Biochemist: The target is a DUF6036 domain-containing protein, with this sequence: MALSRDDLILGLRQVVEYLRAAGEPGGIRIVGGAALSLRHFERGTTDDIDATVHPIEPAMQAAAEVAARNGWTTSWFNTAAAQFVPFAIAEWEPLYDDGEVSVWVASARMLLAMKLRASRPGRDDDDIANLLAICEVANSDDAGELYEEFYPGETLEPKAHRILNVIFAKGLPEIPEAPAAALI

The starting minibinder has this one: MEEEIERLHQEINSALFELETKFPKRMEASPNYGLALFFMSQFYKSGDPEYLEAALRALREIMR

Predicted starting complex, target first:
């Protein structure tokens, strides 16, 4: 299933509406391609919103109602990337906060570290190149330092180095323009 | 096993969220926060889920 930036905003707005109508609290912290589309640069569609949610049950119930309302799959909003969220240093940027319900996205630096750790998704090369430009990371040594800041005790794996070598050989793209503010 | 690791991460992230928003001074002052950081580092190196359990216990101690 392919979700546009407008679909993501609509879905998040509806999740917030549901939580508010139910009198439920909610902390939603978004990572992955959705975080890129919402805050950092224009890109194509994404398959889902991948987030950590606190508390889990009200937010996941709201997401299920939103899926039913819009004819989306229940996986449009999921928590599969929770295990990849950096523990030691997490950098969250606010999209929405009314004191009871809040929505954040991961910073460009944090998303770069997460993308470098995964290095498996097929089209991550373009996302990594844009993130390197945004973060002004110009070589593999600096990328490794950023990575180790978010994941102490780890080093970049060979697959991440292969992607970085190709990107740096071509030269970094121009820093992409941030999209318009997402109004949740 | 992978479902259990995912569940433990979800619980750890939830505990961190609560500490960061509701008890930040207690978190900063507690040696259990440093201990949780250490256990997470050991999990990143080893893949052993016992380190996730230990990190979660340390975080929960801060909230007691």
């Amino acid at each position: 299933m392919a979700l546009s930036r407008d679909d993501l905003i609509l879905g998040l707005r509806q999740v917030v509406e549901y939580l508010r109508a139910a009198g439920e609290p909610g902390g939603i912290r978004i990572v992955g391609g959705a975080a890129l589309s919402l805050r950092h640069f224009e890109r194509g569609t994404t398959d889902d919103i991948d987030a950590t949610v606190h508390p889990i049950e009200p937010a996941m119930q709201a997401a299920a109602e939103v899926a039913a309302r819009n004819g989306w799959t229940t996986s449009w909003f999921n928590t599969a990337a929770a295990q990849f969220v950096p523990f030691a240093i997490a950098e969250w940027e606010p999209l929405y906060d009314d004191g009871e319900v809040s929505v954040w996205v991961a910073s460009a630096r944090m998303l770069l570290a997460m993308k470098l750790r995964a290095s498996r998704p097929g089209r991550d090369d373009d996302d990594i190149a844009n993130l390197l430009a945004i973060c002004e990371v110009a070589n593999s040594d600096d990328a490794g330092e950023l990575y180790e800041e978010f994941y102490p005790g780890e080093t970049l794996e060979p697959k991440a180095h292969r992607i970085l070598n190709v990107i740096f050989a071509k030269g970094l793209p121009e820093i992409p323009e941030a999209p318009a503010a997402a109004l949740i | 096993m992978e479902e259990e690791i995912e569940r433990l991460h979800q619980e750890i992230n939830s505990a961190l969220f609560e500490l960061e928003t509701k008890f930040p001074k207690r978190m900063e002052a507690s040696p259990n926060y440093g201990l949780a950081l250490f256990f997470m580092s050991q999990f990143y190196k080893s893949g052993d889920p016992e380190y996730l359990e230990a990190a979660l216990r340390a975080l929960r101690e801060i909230m007691r």

Structural biologist: Every verdict on binding comes from a predicted interface, so structures and outcomes alike are computed rather than measured.

Biochemist: The first round is Y44R, in the binder's third helix. What happens?

Structural biologist: Predicted affinity rises sharply, and this design becomes the reference, the best so far, on which new mutations are made. With Tyr44, the binder cannot be placed reliably on the target. Arg44 forms a salt bridge with Glu154 in a target loop. Its long, positive side chain probably supplies an anchor that neutral tyrosine cannot.

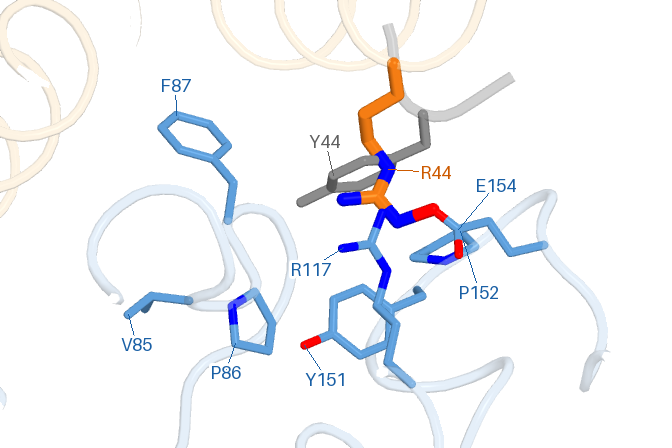
Y44R near target Phe87, Arg117 and Glu154, with the old side chain in gray, the new one in orange and target residues in blue. The close-ups each come from a single predicted structure, whose polar contacts are dashed; the description keeps to bonds found in a majority of the models.

Biochemist: What about L37K, in the same helix?

Structural biologist: It ranks about the same, so the reference keeps Leu37. Leucine rests against the target's loop residues Phe87 and Ala88, while lysine retains only Phe87. The hydrocarbon stem of lysine may stand in for much of the leucine.

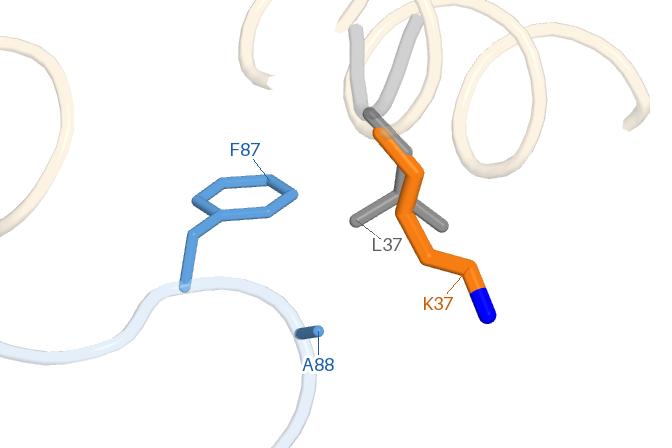
L37K beside target Phe87 and Ala88.

Biochemist: How does E11V, in the binder's first helix, fare?

Structural biologist: It is predicted to impair binding severely and is dropped. Binder Glu11 lies against target Ile56, which valine hardly reaches. Valine also branches close to the backbone and suits helices poorly, so the cost may lie in the helix as much as in the contact.

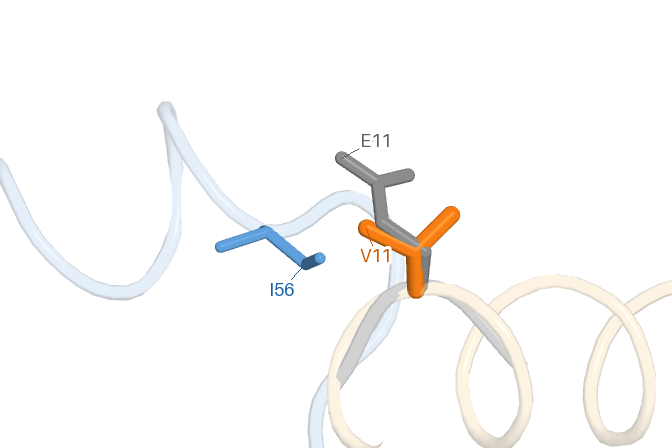
E11V next to target Ile56.

Biochemist: And N13D, two residues along?

Structural biologist: Predicted affinity falls steeply, and the reference stands. Binder Asn13 touches target Thr52 and hydrogen-bonds to the backbone of Ala82. With aspartate, no dependable binding arrangement emerges. Although similar in size, aspartate lacks the amide's hydrogen-bond donor and brings a negative charge, which this site probably accommodates badly.

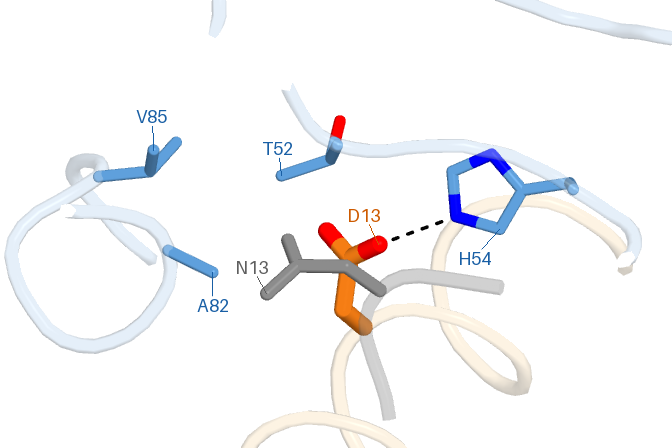
N13D among target Thr52, His54, Ala82 and Val85.

Biochemist: Back in the third helix, what does A36L do?

Structural biologist: That design is expected to be a weaker binder, so Ala36 stays. Alanine sits against target Phe87, whereas leucine finds no consistent partner. Binder Leu59 also loses Phe87, and Glu11 loses target Ile56. This suggests that the larger side chain doesn't fit and shifts its surroundings.

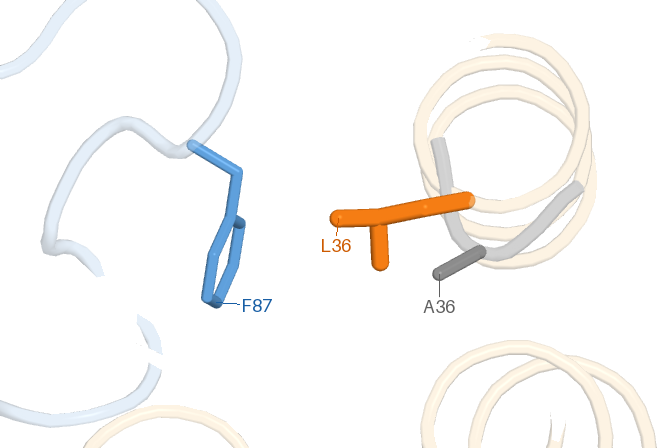
A36L alongside target Phe87.

Biochemist: E11K reverses a charge on the first helix. How does it rank?

Structural biologist: It ranks lower, and Glu11 is retained. Like valine, lysine only grazes target Ile56, where glutamate makes contact. Lysine is comfortable in helices, so the positive charge may be responsible, though the contacts reveal no repelling partner.

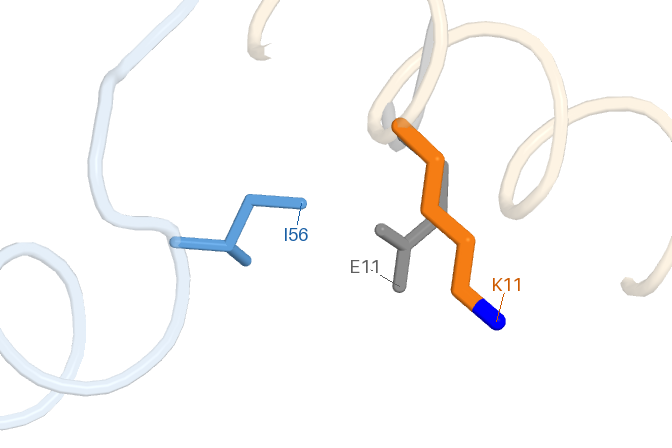
E11K with target Ile56.

Biochemist: What comes of L16K, also in the first helix?

Structural biologist: It is predicted to improve binding, and Lys16 joins Arg44 in the reference. Leucine offers target Phe87 only nonpolar contact. Lysine preserves that contact and adds a hydrogen bond to the backbone of Phe87. The gain plausibly comes from using both parts of the side chain, the greasy stem and the polar tip.

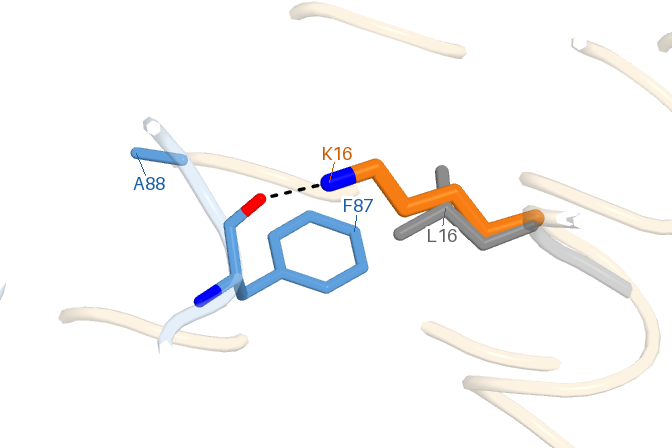
L16K near target Phe87 and Ala88.

Biochemist: The next round is L37P, in the third helix. What is the outcome?

Structural biologist: Predicted affinity falls, so proline is rejected. It keeps leucine's contact with target Phe87 and loses Ala88. Lysine loses Ala88 too without penalty, so the likelier cause is the backbone: proline lacks the amide hydrogen needed for helical hydrogen bonding and may distort the helix.

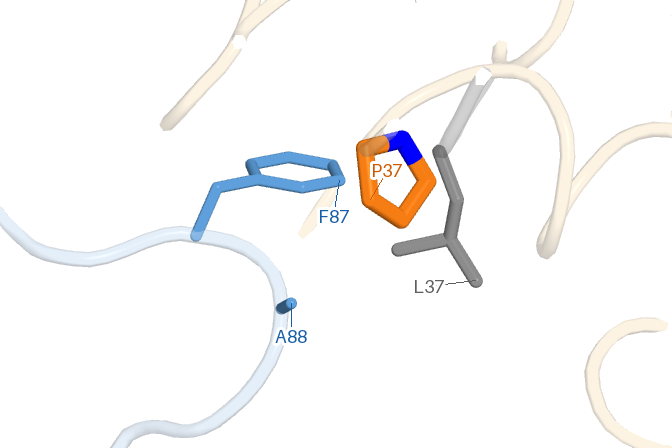
L37P facing target Phe87 and Ala88.

Biochemist: I12V removes one carbon from a first-helix side chain. What follows?

Structural biologist: The mutation is predicted to be damaging, and Ile12 stays. Both residues touch target Phe87, but other contacts rearrange. Binder His9 loses target Ala82, and binder Ser14 trades its hydrogen bonds with target His54 for one to the Val53 backbone. Binder Phe17 picks up target Ile28 and Val53. Isoleucine's extra bulk may hold the helix in a more favorable position.

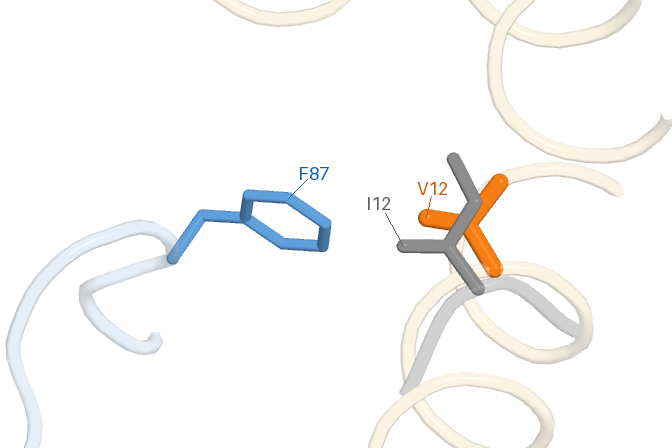
I12V beside target Phe87.

Biochemist: How about S14G, in that same helix?

Structural biologist: It ranks far lower and is discarded. Binder Ser14 makes hydrogen bonds with target His54 and nestles against Ile56. Glycine keeps only the backbone hydrogen bond, and a new bond from binder Glu18 to His54 evidently doesn't compensate. Glycine's flexibility may also loosen the helix.

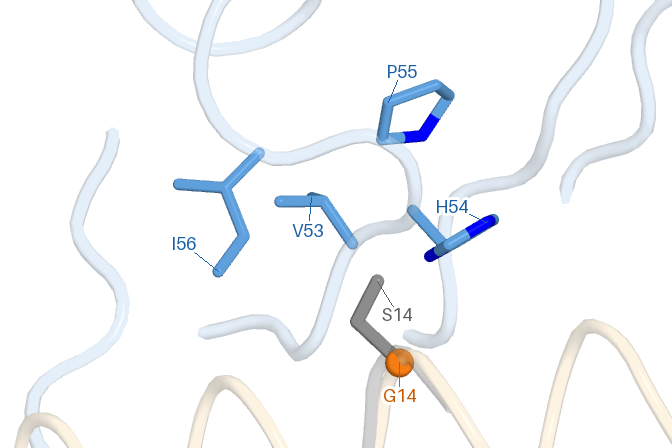
S14G by target Val53, His54, Pro55 and Ile56.

Biochemist: And Q10A, one helical turn earlier?

Structural biologist: Predicted affinity is essentially unchanged, as is the reference. Binder Gln10 leans on target Thr79 and hydrogen-bonds to it, while alanine merely brushes Ile56, Thr79 and Ala82. That hydrogen bond appears to be worth little, perhaps because water can replace it.

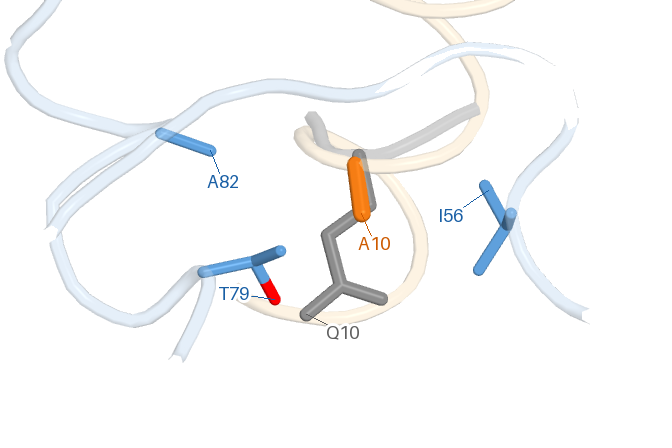
Q10A amid target Ile56, Thr79 and Ala82.

Biochemist: What does Q10S do at that position?

Structural biologist: It ranks level with the reference, so Gln10 remains. Serine keeps a hydrogen bond to target Thr79 without glutamine's packing, and binder Glu6 gains one to the backbone of target Ala80. With glutamine, alanine and serine faring alike, this side chain seems to contribute little.

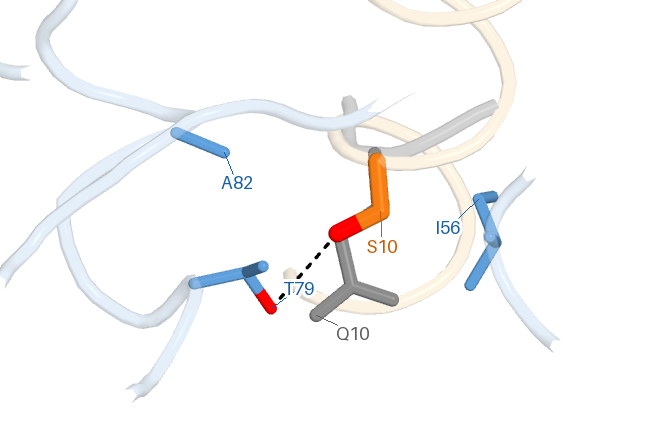
Q10S with target Ile56, Thr79 and Ala82.

Biochemist: L37I swaps leucine for its isomer in the third helix. What is the result?

Structural biologist: It is predicted to be tolerated, but offers no gain and isn't adopted. Isoleucine meets target Phe87 and Ala88 just as leucine does, so the exact branching appears unimportant here.

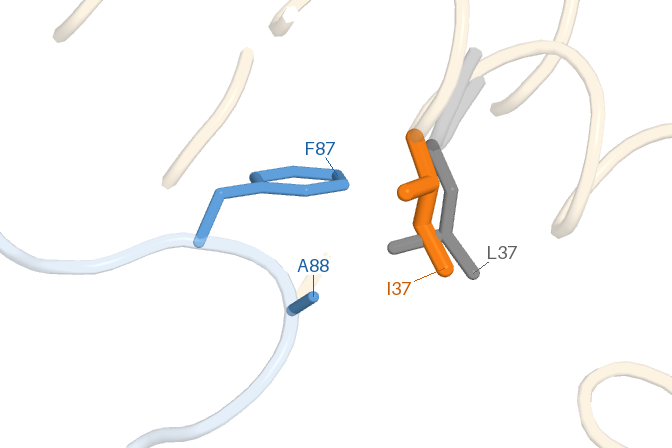
L37I next to target Phe87 and Ala88.

Biochemist: What happens with N13F, in the first helix?

Structural biologist: This design is expected to be a stronger binder and becomes the reference, carrying Lys16 and Arg44 along. Phe13 gives up asparagine's hydrogen bond to the target's Ala82 backbone, but keeps Thr52 and spreads across Ala82, Val85, Pro86 and Phe87. Binder Glu6 also comes to rest on target Ala80. The ring seems to fill a largely nonpolar patch, which would also explain why charged aspartate fares so poorly there.

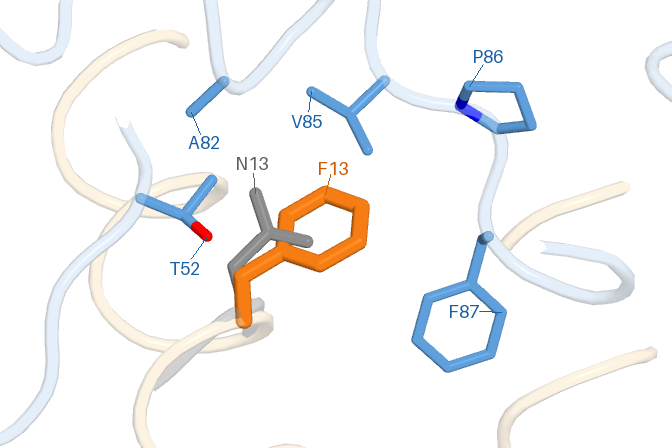
N13F among target Thr52, Ala82, Val85, Pro86 and Phe87.

Biochemist: L37K comes up again, now on this reference. How does it do?

Structural biologist: Predicted affinity again holds steady, and Leu37 stays. This time lysine retains both of leucine's target partners, Phe87 and Ala88, although binder Phe13 slips away from target Pro86. That part of the ring's contact appears dispensable.

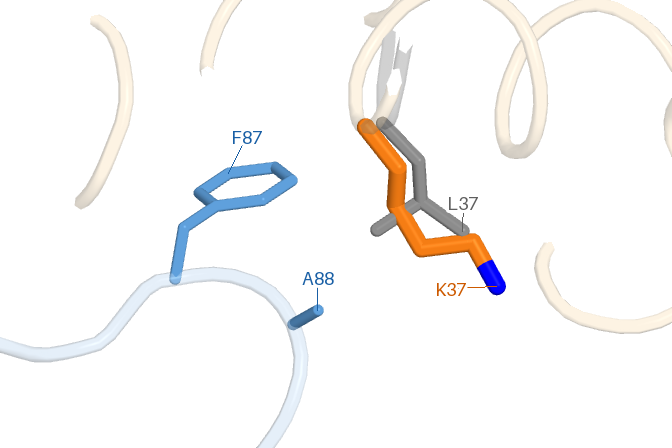
L37K alongside target Phe87 and Ala88.

Biochemist: And E11Q, which turns a first-helix acid into an amide?

Structural biologist: It ranks about equal, so the reference keeps Glu11. Glutamine has no negative charge and scarcely reaches target Ile56, so neither glutamate's charge nor its contact looks essential. Losing Ile56 therefore cannot alone explain valine and lysine. Poor helix formation and positive charge, respectively, remain plausible causes, but the contacts don't settle it.

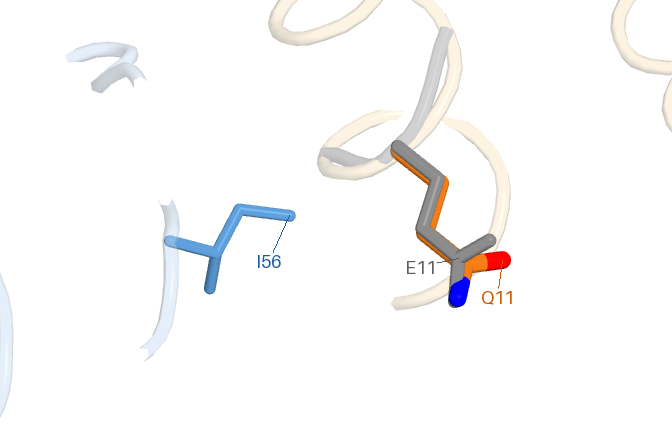
E11Q near target Ile56.

Biochemist: Which design is best overall?

Structural biologist: The one combining Y44R, L16K and N13F. It ranks far higher than the start, and its interface is predicted with confidence. Its sequence is: MEEEIERLHQEIFSAKFELETKFPKRMEASPNYGLALFFMSQFRKSGDPEYLEAALRALREIMR

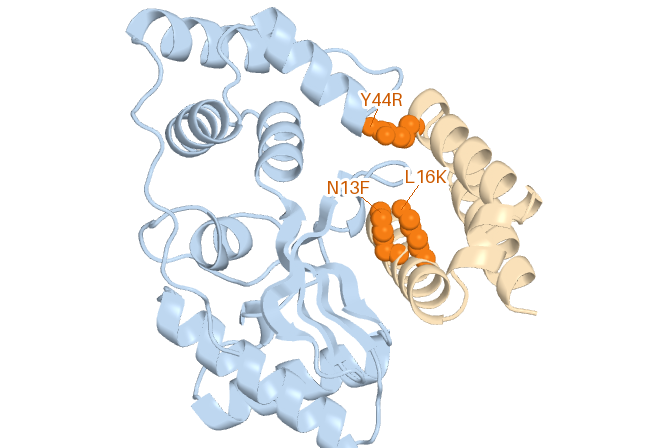
The final complex, with the target in pale blue, the binder in pale orange and the side chains changed by N13F, L16K and Y44R as orange spheres.

Biochemist: So what does this target want from a binder?

Structural biologist: The predictions favor a nonpolar cradle around target Phe87, built from binder Ile12, Phe13, Tyr33, Ala36, Leu37, Met40, Leu59 and the stem of Lys16. Fit matters within it: an aromatic ring at position 13, isoleucine over valine at 12, and a small side chain at 36.

They also favor polar anchors. Binder Arg44 pairs with target Glu154, despite the like charge of target Arg117 nearby. Lys16 bonds to the target's Phe87 backbone, and Ser14 to its His54. Binder Phe17 lies across the target's strands and Glu20 forms a salt bridge with target Arg29, though no round tests either.

Binder positions 10 and 37 are more forgiving, and 11 accepts glutamate or glutamine. The predictions argue against aspartate at 13, glycine at 14, valine or lysine at 11, leucine at 36 and proline at 37.